Student: The target is the transcriptional repressor PagR from Bacteroidota.

Target sequence: MEFTKLDIKEQKIDKTQFEEAAYMLKALANEIRLSVISLLSNEKEKSVSELMEIIDCEQSLLSYHLTDMRAKGILNCRRSGKNCFYSIKNAKVIQMLSCIVDCN

Starting binder: SPFVRRVFRRAKPAIIRILKGAPDGSESALLKAALLSQFMIDLALNEPDPKEYLELVRSILEDVREEVKDRPAAVELIDESIARAEKELAN

Predicted complex (target, then binder):
């Protein structure tokens, strides 16, 4: 008898969704990255310069985090002239975090 | 880290609200609670002194367990998460 009465230890049907969400959340388990997500949750799109006005870190370190989050499918980047504007790509995972991430 | 402690302080009531806001055994609620529990563990592991934060995560999960003790599926999930935190503390 296969688990039509789904046991939480054997989350077979939703395993792919769990693994994708866990992958993204593991990448977000970082203070700088959470700060970025918090800021982008409040306003949908920000440039690197706008993020740096609030996040106290070196531009090279912030750019590393933004580039890695984009490569991992967490963020989108829209080019406009010389600027790159970052936004959240997968809002469903980020919405779960919104109640616990605080930019204050 | 004051930031990490603030995240943990908000995560406890969020997990309780998720588990209590749905029927016990709701796959969606259990998945969300599992993900937030694992998120706290991962955040603790990224701290320079992870032991202190892992102990805090375990304490938070024990508080959640007490709040949902009448919900067998929720208790089972939380016990699995406590076991994961304890495994990391043993390392």
């Amino acid at each position: 008898m296969e688990f039509t009465k789904l046991d939480i230890k054997e989350q077979k049907i939703d395993k792919t969704q769990f693994e994708e969400a866990a992958y993204m959340l593991k990448a977000l388990a970082n203070e700088i990255r959470l700060s970025v997500i918090s800021l982008l949750s409040n306003e949908k799109e920000k440039s690197v310069s706008e993020l740096m006005e609030i996040i106290d870190c070196e531009q090279s370190l912030l750019s590393y985090h933004l580039t890695d989050m984009r490569a991992k499918g967490i963020l989108n980047c829209r080019r406009s002239g010389k600027n790159c504007f970052y936004s959240i790509k997968n809002a469903k995972v980020i919405q779960m975090l919104s109640c616990i991430v605080d930019c204050n | 880290s004051p930031f990490v402690r603030r995240v943990f302080r908000r995560a406890k009531p969020a997990i309780i609200r998720i588990l209590k806001g749905a029927p016990d055994g709701s796959e969606s609620a259990l998945l969300k609670a599992a993900l937030l529990s694992q998120f706290m563990i991962d955040l603790a592991l990224n701290e320079p002194d992870p032991k202190e934060y892992l102990e805090l995560v375990r304490s938070i999960l024990e508080d959640v367990r007490e709040e949902v003790k009448d919900r067998p599926a929720a208790v089972e999930l939380i016990d699995e998460s406590i076991a994961r935190a304890e495994k990391e503390l043993a390392n």

All structures here, and all verdicts on whether binding rises, falls or holds steady, are computed rather than measured.

Predict the consequence of the binder mutation p.Asp42Ala for target engagement.

Tutor: Probably weaker engagement. Asp42, on the binder's helix 2, forms a salt bridge with target Lys26. Alanine has no charge and only grazes target Ala29, and binder Arg10 also loses its salt bridge to target Asp102. The lost charge pairing likely explains the decline. The starting sequence remains the working design.

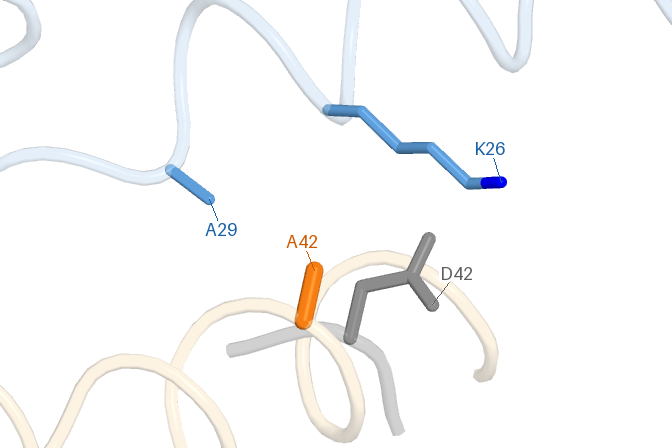
The p.Asp42Ala site with target Lys26 and Ala29, showing the old side chain in gray, the new one in orange and target residues in blue. The close-ups each come from a single predicted structure, whose polar contacts are dashed; the text counts only contacts that most of the models share.

Student: Rate p.Asn46Phe for its effect on binding.

Tutor: Harmful, most likely. Asn46, on helix 2, hydrogen-bonds to the backbone of target Ala29. Phenylalanine cannot make that bond and merely brushes target Ala29 and Asn30. The binder shifts, bringing its Leu31 against target Ile13 but breaking its salt bridge to target Lys26. A small polar partner seems to suit this spot, and Asn46 stays.

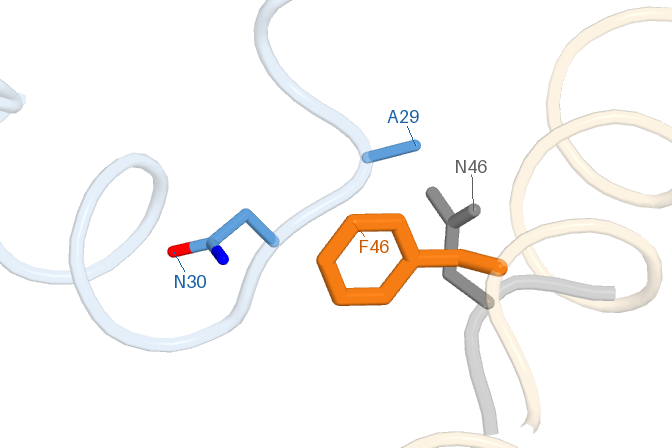
The p.Asn46Phe site with target Ala29 and Asn30.

Student: What does p.Glu27Tyr do to the strength of the complex?

Tutor: Nothing notable is predicted. Glu27, on helix 2, sits near the similarly charged target Asp14, whereas tyrosine rests against target Gln11 in a shifted pose. Removing a possible repulsion brings no clear gain, so the mutation is not kept.

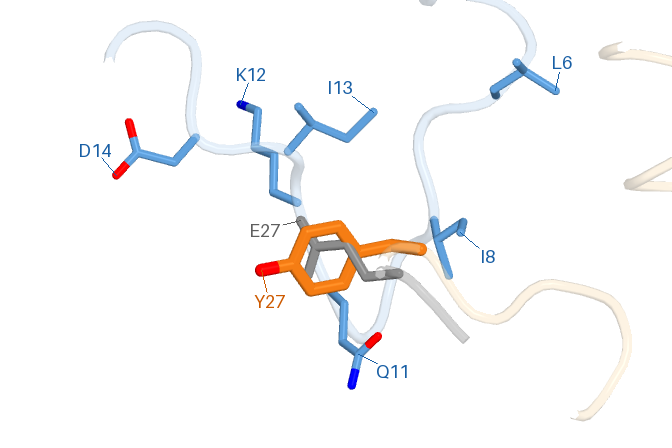
The p.Glu27Tyr site with target residues including Gln11, Ile13 and Asp14.

Student: How should p.Leu43Tyr together with p.Glu76His affect engagement?

Tutor: Probably no change. On helix 2, tyrosine keeps leucine's contacts with target Ala29 and Leu34, adds Asn30 and hydrogen-bonds to the backbone of target Glu31. However, binder Arg10 loses target Asp102 and binder Phe39 loses target Leu28, so gains and losses may cancel. Position 76, on helix 4, makes no lasting target contact with either side chain. Neither mutation is kept.

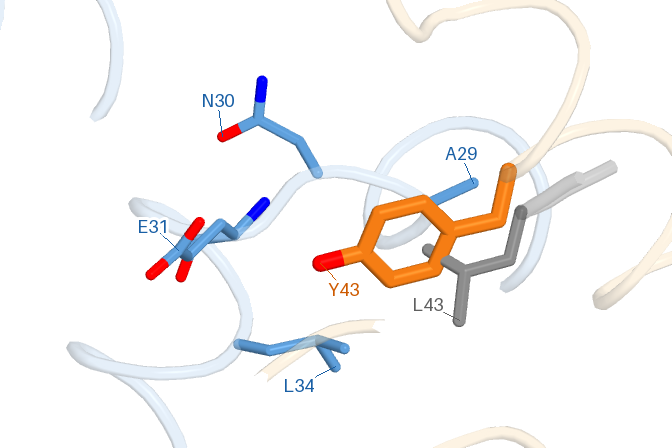
The p.Leu43Tyr site with target Ala29, Asn30, Glu31 and Leu34.

Student: How would you rate p.Leu43His with p.Glu76Tyr?

Tutor: Most likely harmful to binding. His43 touches target Ala29, Asn30 and Leu34 and bonds to the Asn30 backbone, while binder Arg10 stops packing against target Asp102. Histidine may be too polar for a patch that accepts leucine or tyrosine. Tyr76 has no stable target contact, but its contribution cannot be separated out. Both are dropped.

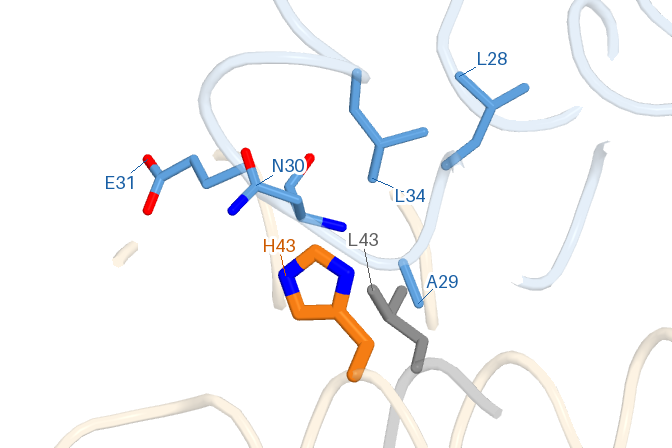
The p.Leu43His site with target Leu28, Ala29, Asn30, Glu31 and Leu34.

Student: What do p.Leu30Pro and p.Leu35Phe together do to the complex?

Tutor: They are predicted to weaken it. Binder Leu35 nestles among target Phe18, Ala21, Ala22, Leu25 and Met96. With phenylalanine there, the Ala21 and Met96 contacts vanish, and the binder moves. Position 30 has no lasting target contact, but proline tends to disrupt helices, and both mutations lie in helix 2. Either could be responsible, and neither is kept.

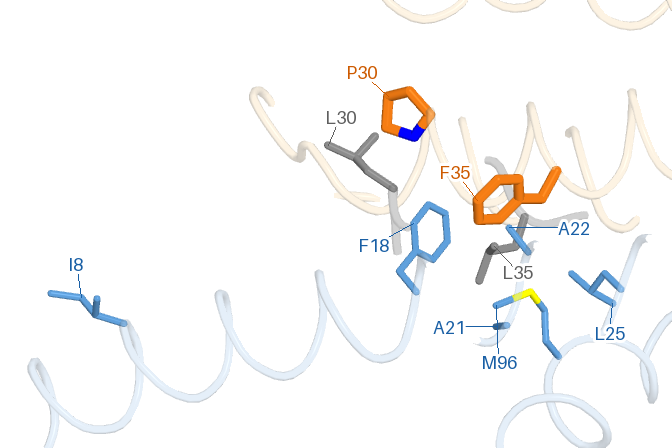
The p.Leu35Phe and p.Leu30Pro sites with target residues including Phe18, Ala21, Ala22, Leu25 and Met96.

Student: Predict the consequence of p.Ala14Met for engagement.

Tutor: Probably stronger engagement. Ala14, on helix 1, hardly reaches target Cys99 and Ile100, while the longer methionine settles against Ile100. The pose adjusts, costing binder Arg10 its salt bridge to target Asp102 and binder Leu35 its contact with target Met96. The added hydrophobic packing appears to outweigh those losses. This mutant becomes the working design.

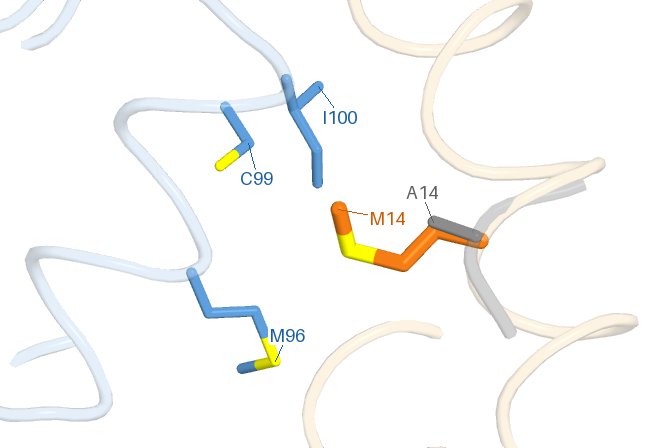
The p.Ala14Met site with target Met96, Cys99 and Ile100.

Student: Rate p.Arg84Met as a modification to that design.

Tutor: Harmful to binding, most likely. Neither side chain at this helix 4 position holds a contact with the target. The pose changes and binder Lys32 meets target Phe3, but the contacts do not explain the decline. Arg84 stays.

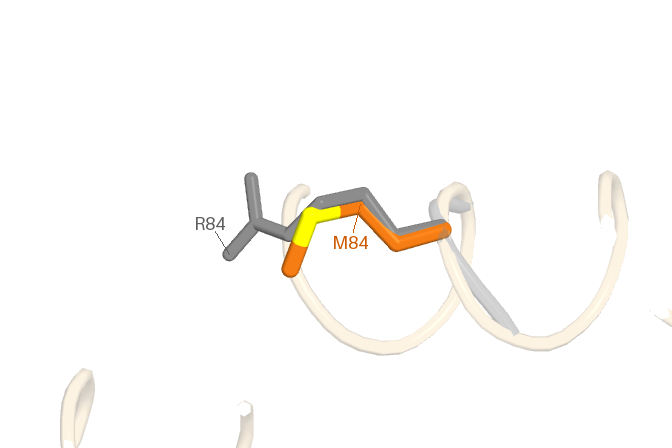
The p.Arg84Met site, with the old binder laid onto the new pose and no target residue near enough to draw.

Student: What does p.Phe8Leu do to the strength of the complex?

Tutor: It strengthens it, according to the prediction. Position 8, on helix 1, has no steady contact with the target before or after. Nearby, binder Phe3 gains target Ser35 and binder Val7 gains target Val101, although binder Phe39 loses target Leu28. Perhaps the smaller side chain lets helix 1 seat itself better. Leu8 joins Met14 in the working design.

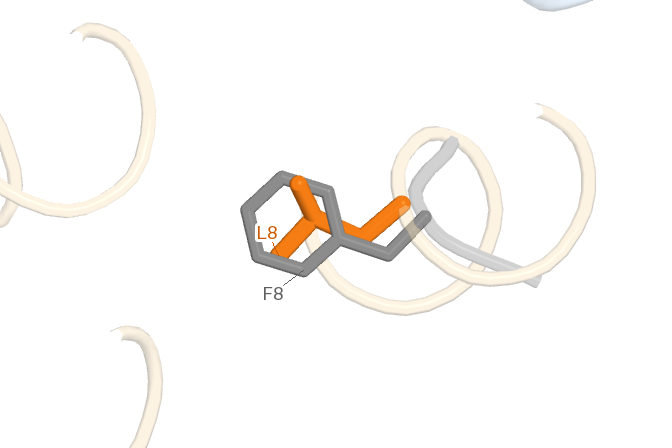
The p.Phe8Leu site, with no target residue near enough to draw.

Student: What do you expect of p.Ser28Asn for engagement?

Tutor: Probably no change. Ser28, on helix 2, skims target Gln11 and Ile13, and asparagine skims only Ile13. Neither small polar side chain seems to contribute much, and the working design keeps serine.

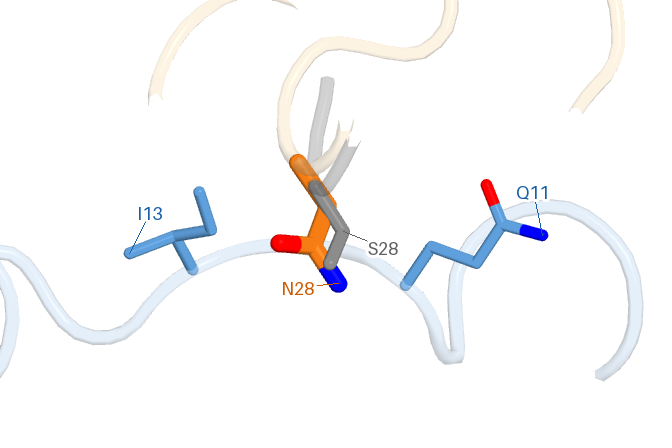
The p.Ser28Asn site with target Gln11 and Ile13.

Student: Rate p.Ser28Asn combined with p.Leu36Lys.

Tutor: Most likely harmful. Leu36, on helix 2, lies against target Met96, whereas lysine lies against target Ile100. Binder Met14 trades target Met96 for Cys99, binder Val7 loses target Val101, and Asn28 now packs against target Ile13. Since p.Ser28Asn alone is neutral, lysine is the likely cause, plausibly because it puts a charge on a hydrophobic patch. The pair is dropped.

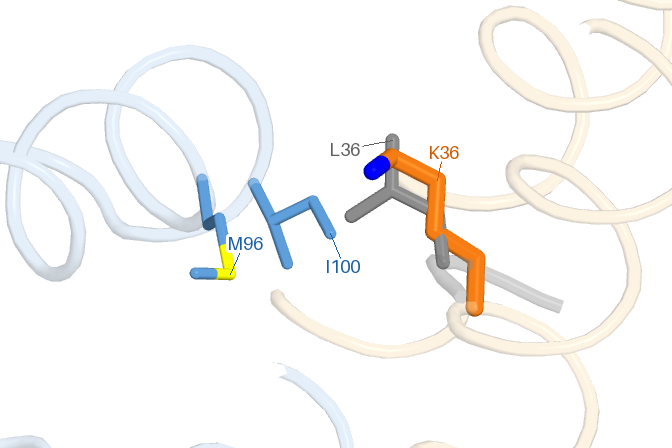
The p.Leu36Lys site with target Met96 and Ile100.

Student: What do p.Arg10Asn and p.Met14Ala together do to the complex?

Tutor: Nothing notable, in the prediction. On helix 1, Arg10 touches target Ile100 and hydrogen-bonds to the backbone of target Asp102. Asparagine keeps the Ile100 contact and bonds to that residue's backbone instead. Returning to Ala14 retains target Ile100 but gives up Met96. One mutation might offset the other, though this mutant cannot establish that. The working design is unchanged.

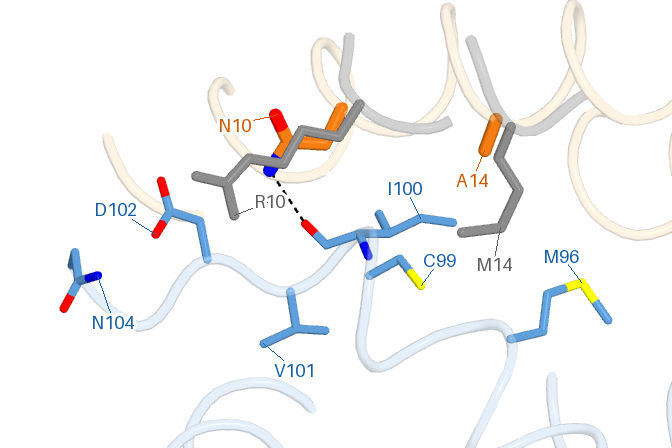
The p.Arg10Asn and p.Met14Ala sites with target residues including Met96, Ile100 and Asp102.

Student: Predict the consequence of p.Arg6Ile for engagement.

Tutor: Probably no change in engagement. In the working design, Arg6 on helix 1 only brushes target Cys103, and isoleucine makes no lasting contact. There seems to be little to lose here, and arginine stays.

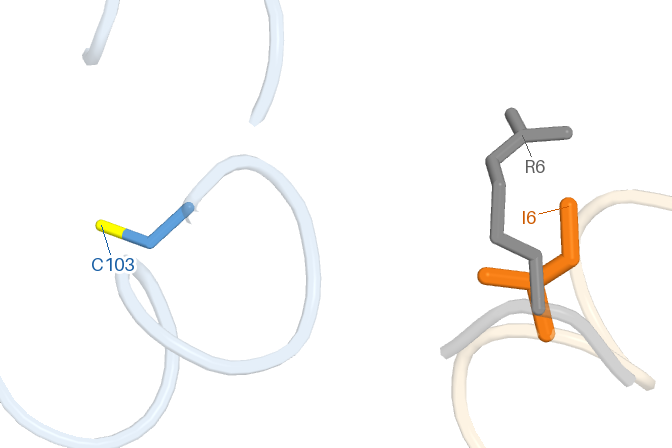
The p.Arg6Ile site with target Cys103.

Student: How does p.Glu27Thr rate?

Tutor: Neutral for binding, most likely. Binder Glu27 now lies against target Asp7 and Ile8, while threonine meets target Glu10. As with tyrosine earlier, the partners change without a clear effect, suggesting a loose association with the target's N-terminal stretch. The mutation is not kept.

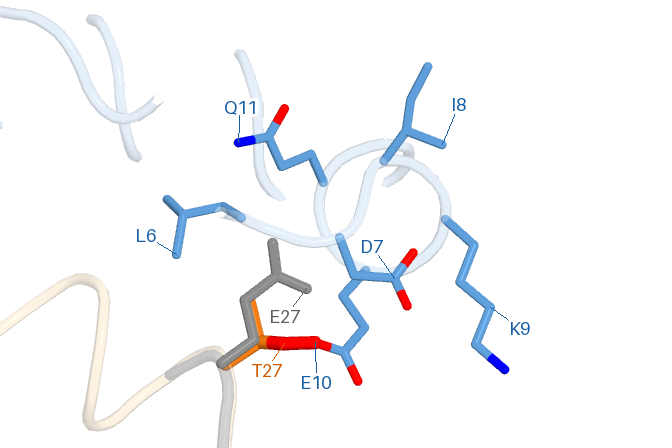
The p.Glu27Thr site with target residues including Asp7, Ile8 and Glu10.

Student: What do p.Ala11Tyr and p.Phe39Ala do to the strength of the complex?

Tutor: They are predicted to weaken it greatly. Phe39, on helix 2, spans target Leu25, Ala29, Leu34 and Leu97, while Ala11, on helix 1, just reaches target Ile100. The mutant cannot be placed reliably on the target, so its contacts are unknown. Removing the ring probably hollows out the hydrophobic center of the interface, but a bulky Tyr11 could also interfere. Both are dropped.

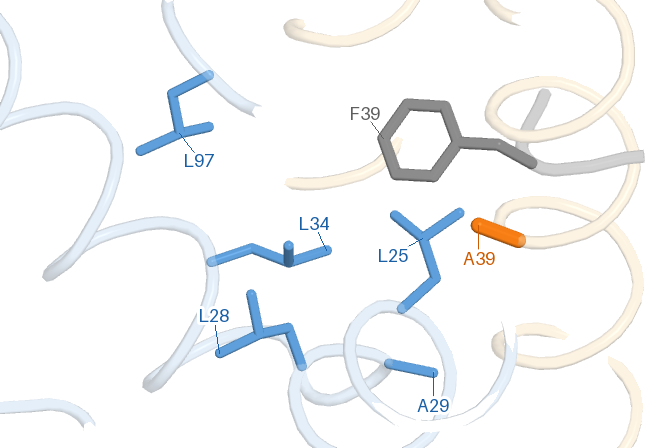
The p.Phe39Ala site with target Leu25, Leu28, Ala29, Leu34 and Leu97.

Student: Predict the consequence of p.Asp42Ala in the current working design.

Tutor: Probably much weaker engagement. The salt bridge to target Lys26 disappears again. The binder repositions, with its Ala42 against target Phe3 and its Glu27 against target Lys12, but these contacts apparently do not compensate. A decline in both backgrounds suggests that the charge pair matters, and Asp42 stays.

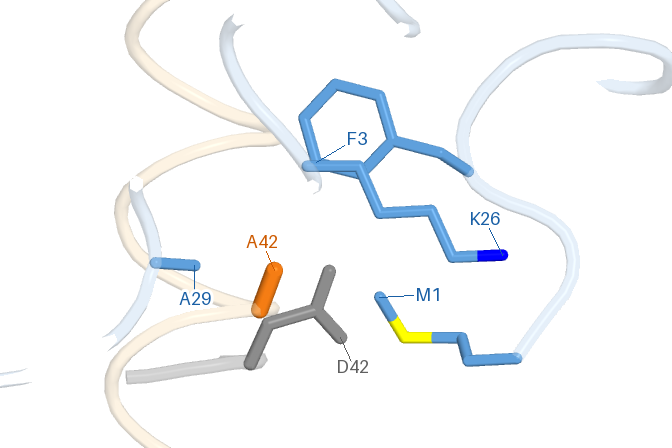
The p.Asp42Ala site with target Met1, Phe3, Lys26 and Ala29.

Student: Rate p.Phe3Ile as a modification to the binder.

Tutor: Harmful to binding, most likely. The binder's Phe3, on helix 1, covers target Leu34, Ser35 and Val101. Isoleucine keeps Leu34 and Ser35 but exchanges Val101 for Glu31. Binder Leu36 also loses target Met96, and binder Phe39 loses target Leu34. The larger ring may be needed to bridge these parts of the target, and it is retained.

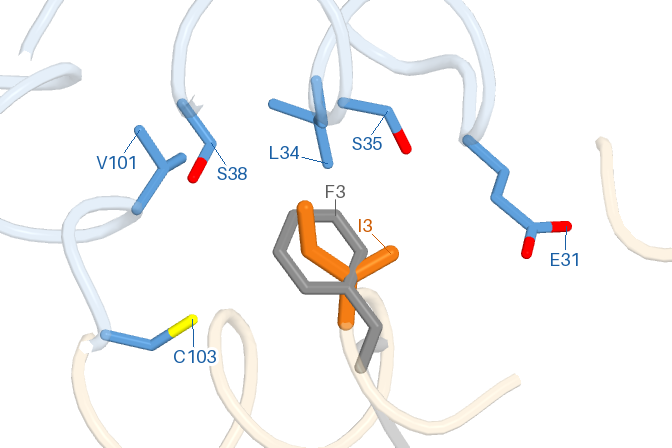
The p.Phe3Ile site with target residues including Glu31, Leu34, Ser35 and Val101.

Student: What do p.Ser1Arg and p.Leu31Trp do to the complex?

Tutor: They are expected to weaken it. Ser1, in the binder's opening loop, hydrogen-bonds to target Glu31, whereas arginine finds no stable partner despite its complementary charge. On helix 2, binder Leu31 touches target Ile13 and Phe18, but tryptophan keeps only Phe18. Either loss could matter, and neither mutation is carried forward.

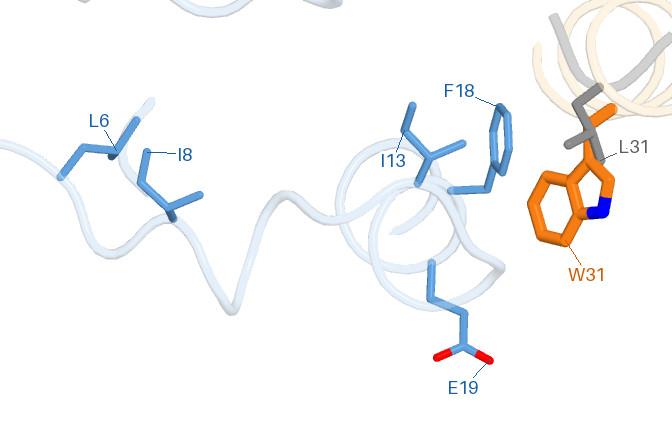
The p.Leu31Trp site with target residues including Ile13 and Phe18.

Student: Predict the consequence of p.Arg10Asn with p.Glu47Met for engagement.

Tutor: Probably stronger engagement. Asn10 packs against target Ile100 and Cys103 and hydrogen-bonds to both backbones, replacing arginine's bond to target Asp102. In a binder loop, Glu47 sits near the like-charged target Glu31, and methionine turns that possible repulsion into a packing contact. Binder Glu27 also gains target Ile13. Both mutations look chemically helpful, but neither is tested alone, so the credit belongs to the pair. Both enter the working design.

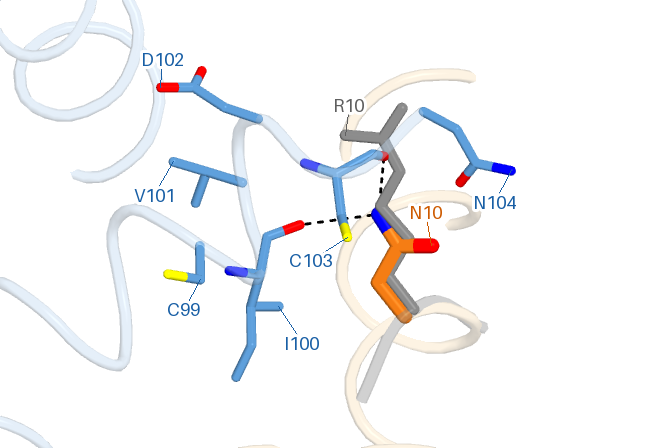
The p.Arg10Asn site with target residues including Ile100, Asp102 and Cys103.

Student: Which design is best overall?

Tutor: The one carrying p.Phe8Leu, p.Arg10Asn, p.Ala14Met and p.Glu47Met. It is predicted to be far better than the starting binder, and its interface is modelled with confidence.

Final sequence: SPFVRRVLRNAKPMIIRILKGAPDGSESALLKAALLSQFMIDLALNMPDPKEYLELVRSILEDVREEVKDRPAAVELIDESIARAEKELAN

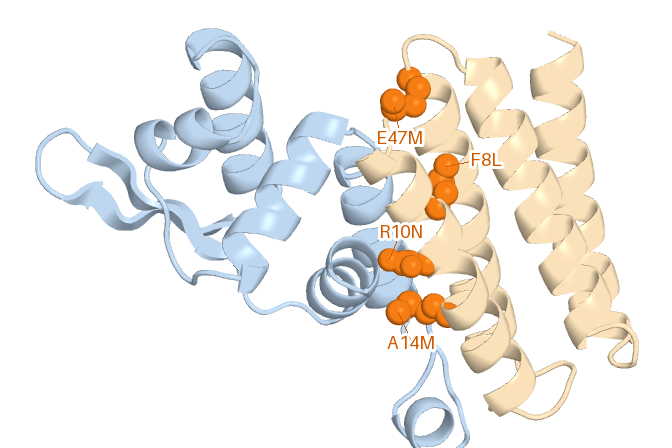
The whole final complex, with the target in pale blue, the binder in pale orange and side chains that differ from the start as orange spheres.

Student: What does this target want from a binder?

Tutor: The predictions favor a hydrophobic face on binder helix 2. Phe39 sits at its center against target Leu25, Ala29, Leu34 and Leu97. Around it, binder leucines 31, 35, 36 and 43 cover a surface that includes target Ile13, Phe18, Ala22, Leu34 and Met96. Helix 1 extends this face with an aromatic ring at position 3, valine at 7 and methionine at 14, which between them reach target Met96, Ile100 and Val101. Leucine at binder position 8 seems to help indirectly.

They also favor well-placed polar groups: an acid at binder position 42 for target Lys26, asparagine at 46 for the backbone of target Ala29, and possibly serine at 1 for target Glu31. Binder Asn10, which bonds to the target's C-terminal backbone, is favored together with an uncharged Met47 beside target Glu31.

The predictions argue against removing binder Asp42 or Asn46, shrinking Phe3 or putting a charge at 36. With less certainty, because those mutations come in pairs, they disfavor alanine at 39, histidine at 43, proline in helix 2 and bulky rings at 11, 31 or 35. Binder positions 6, 27 and 28 tolerate the substitutions tried, but positions 8 and 84 show that even a residue without target contacts can change predicted binding.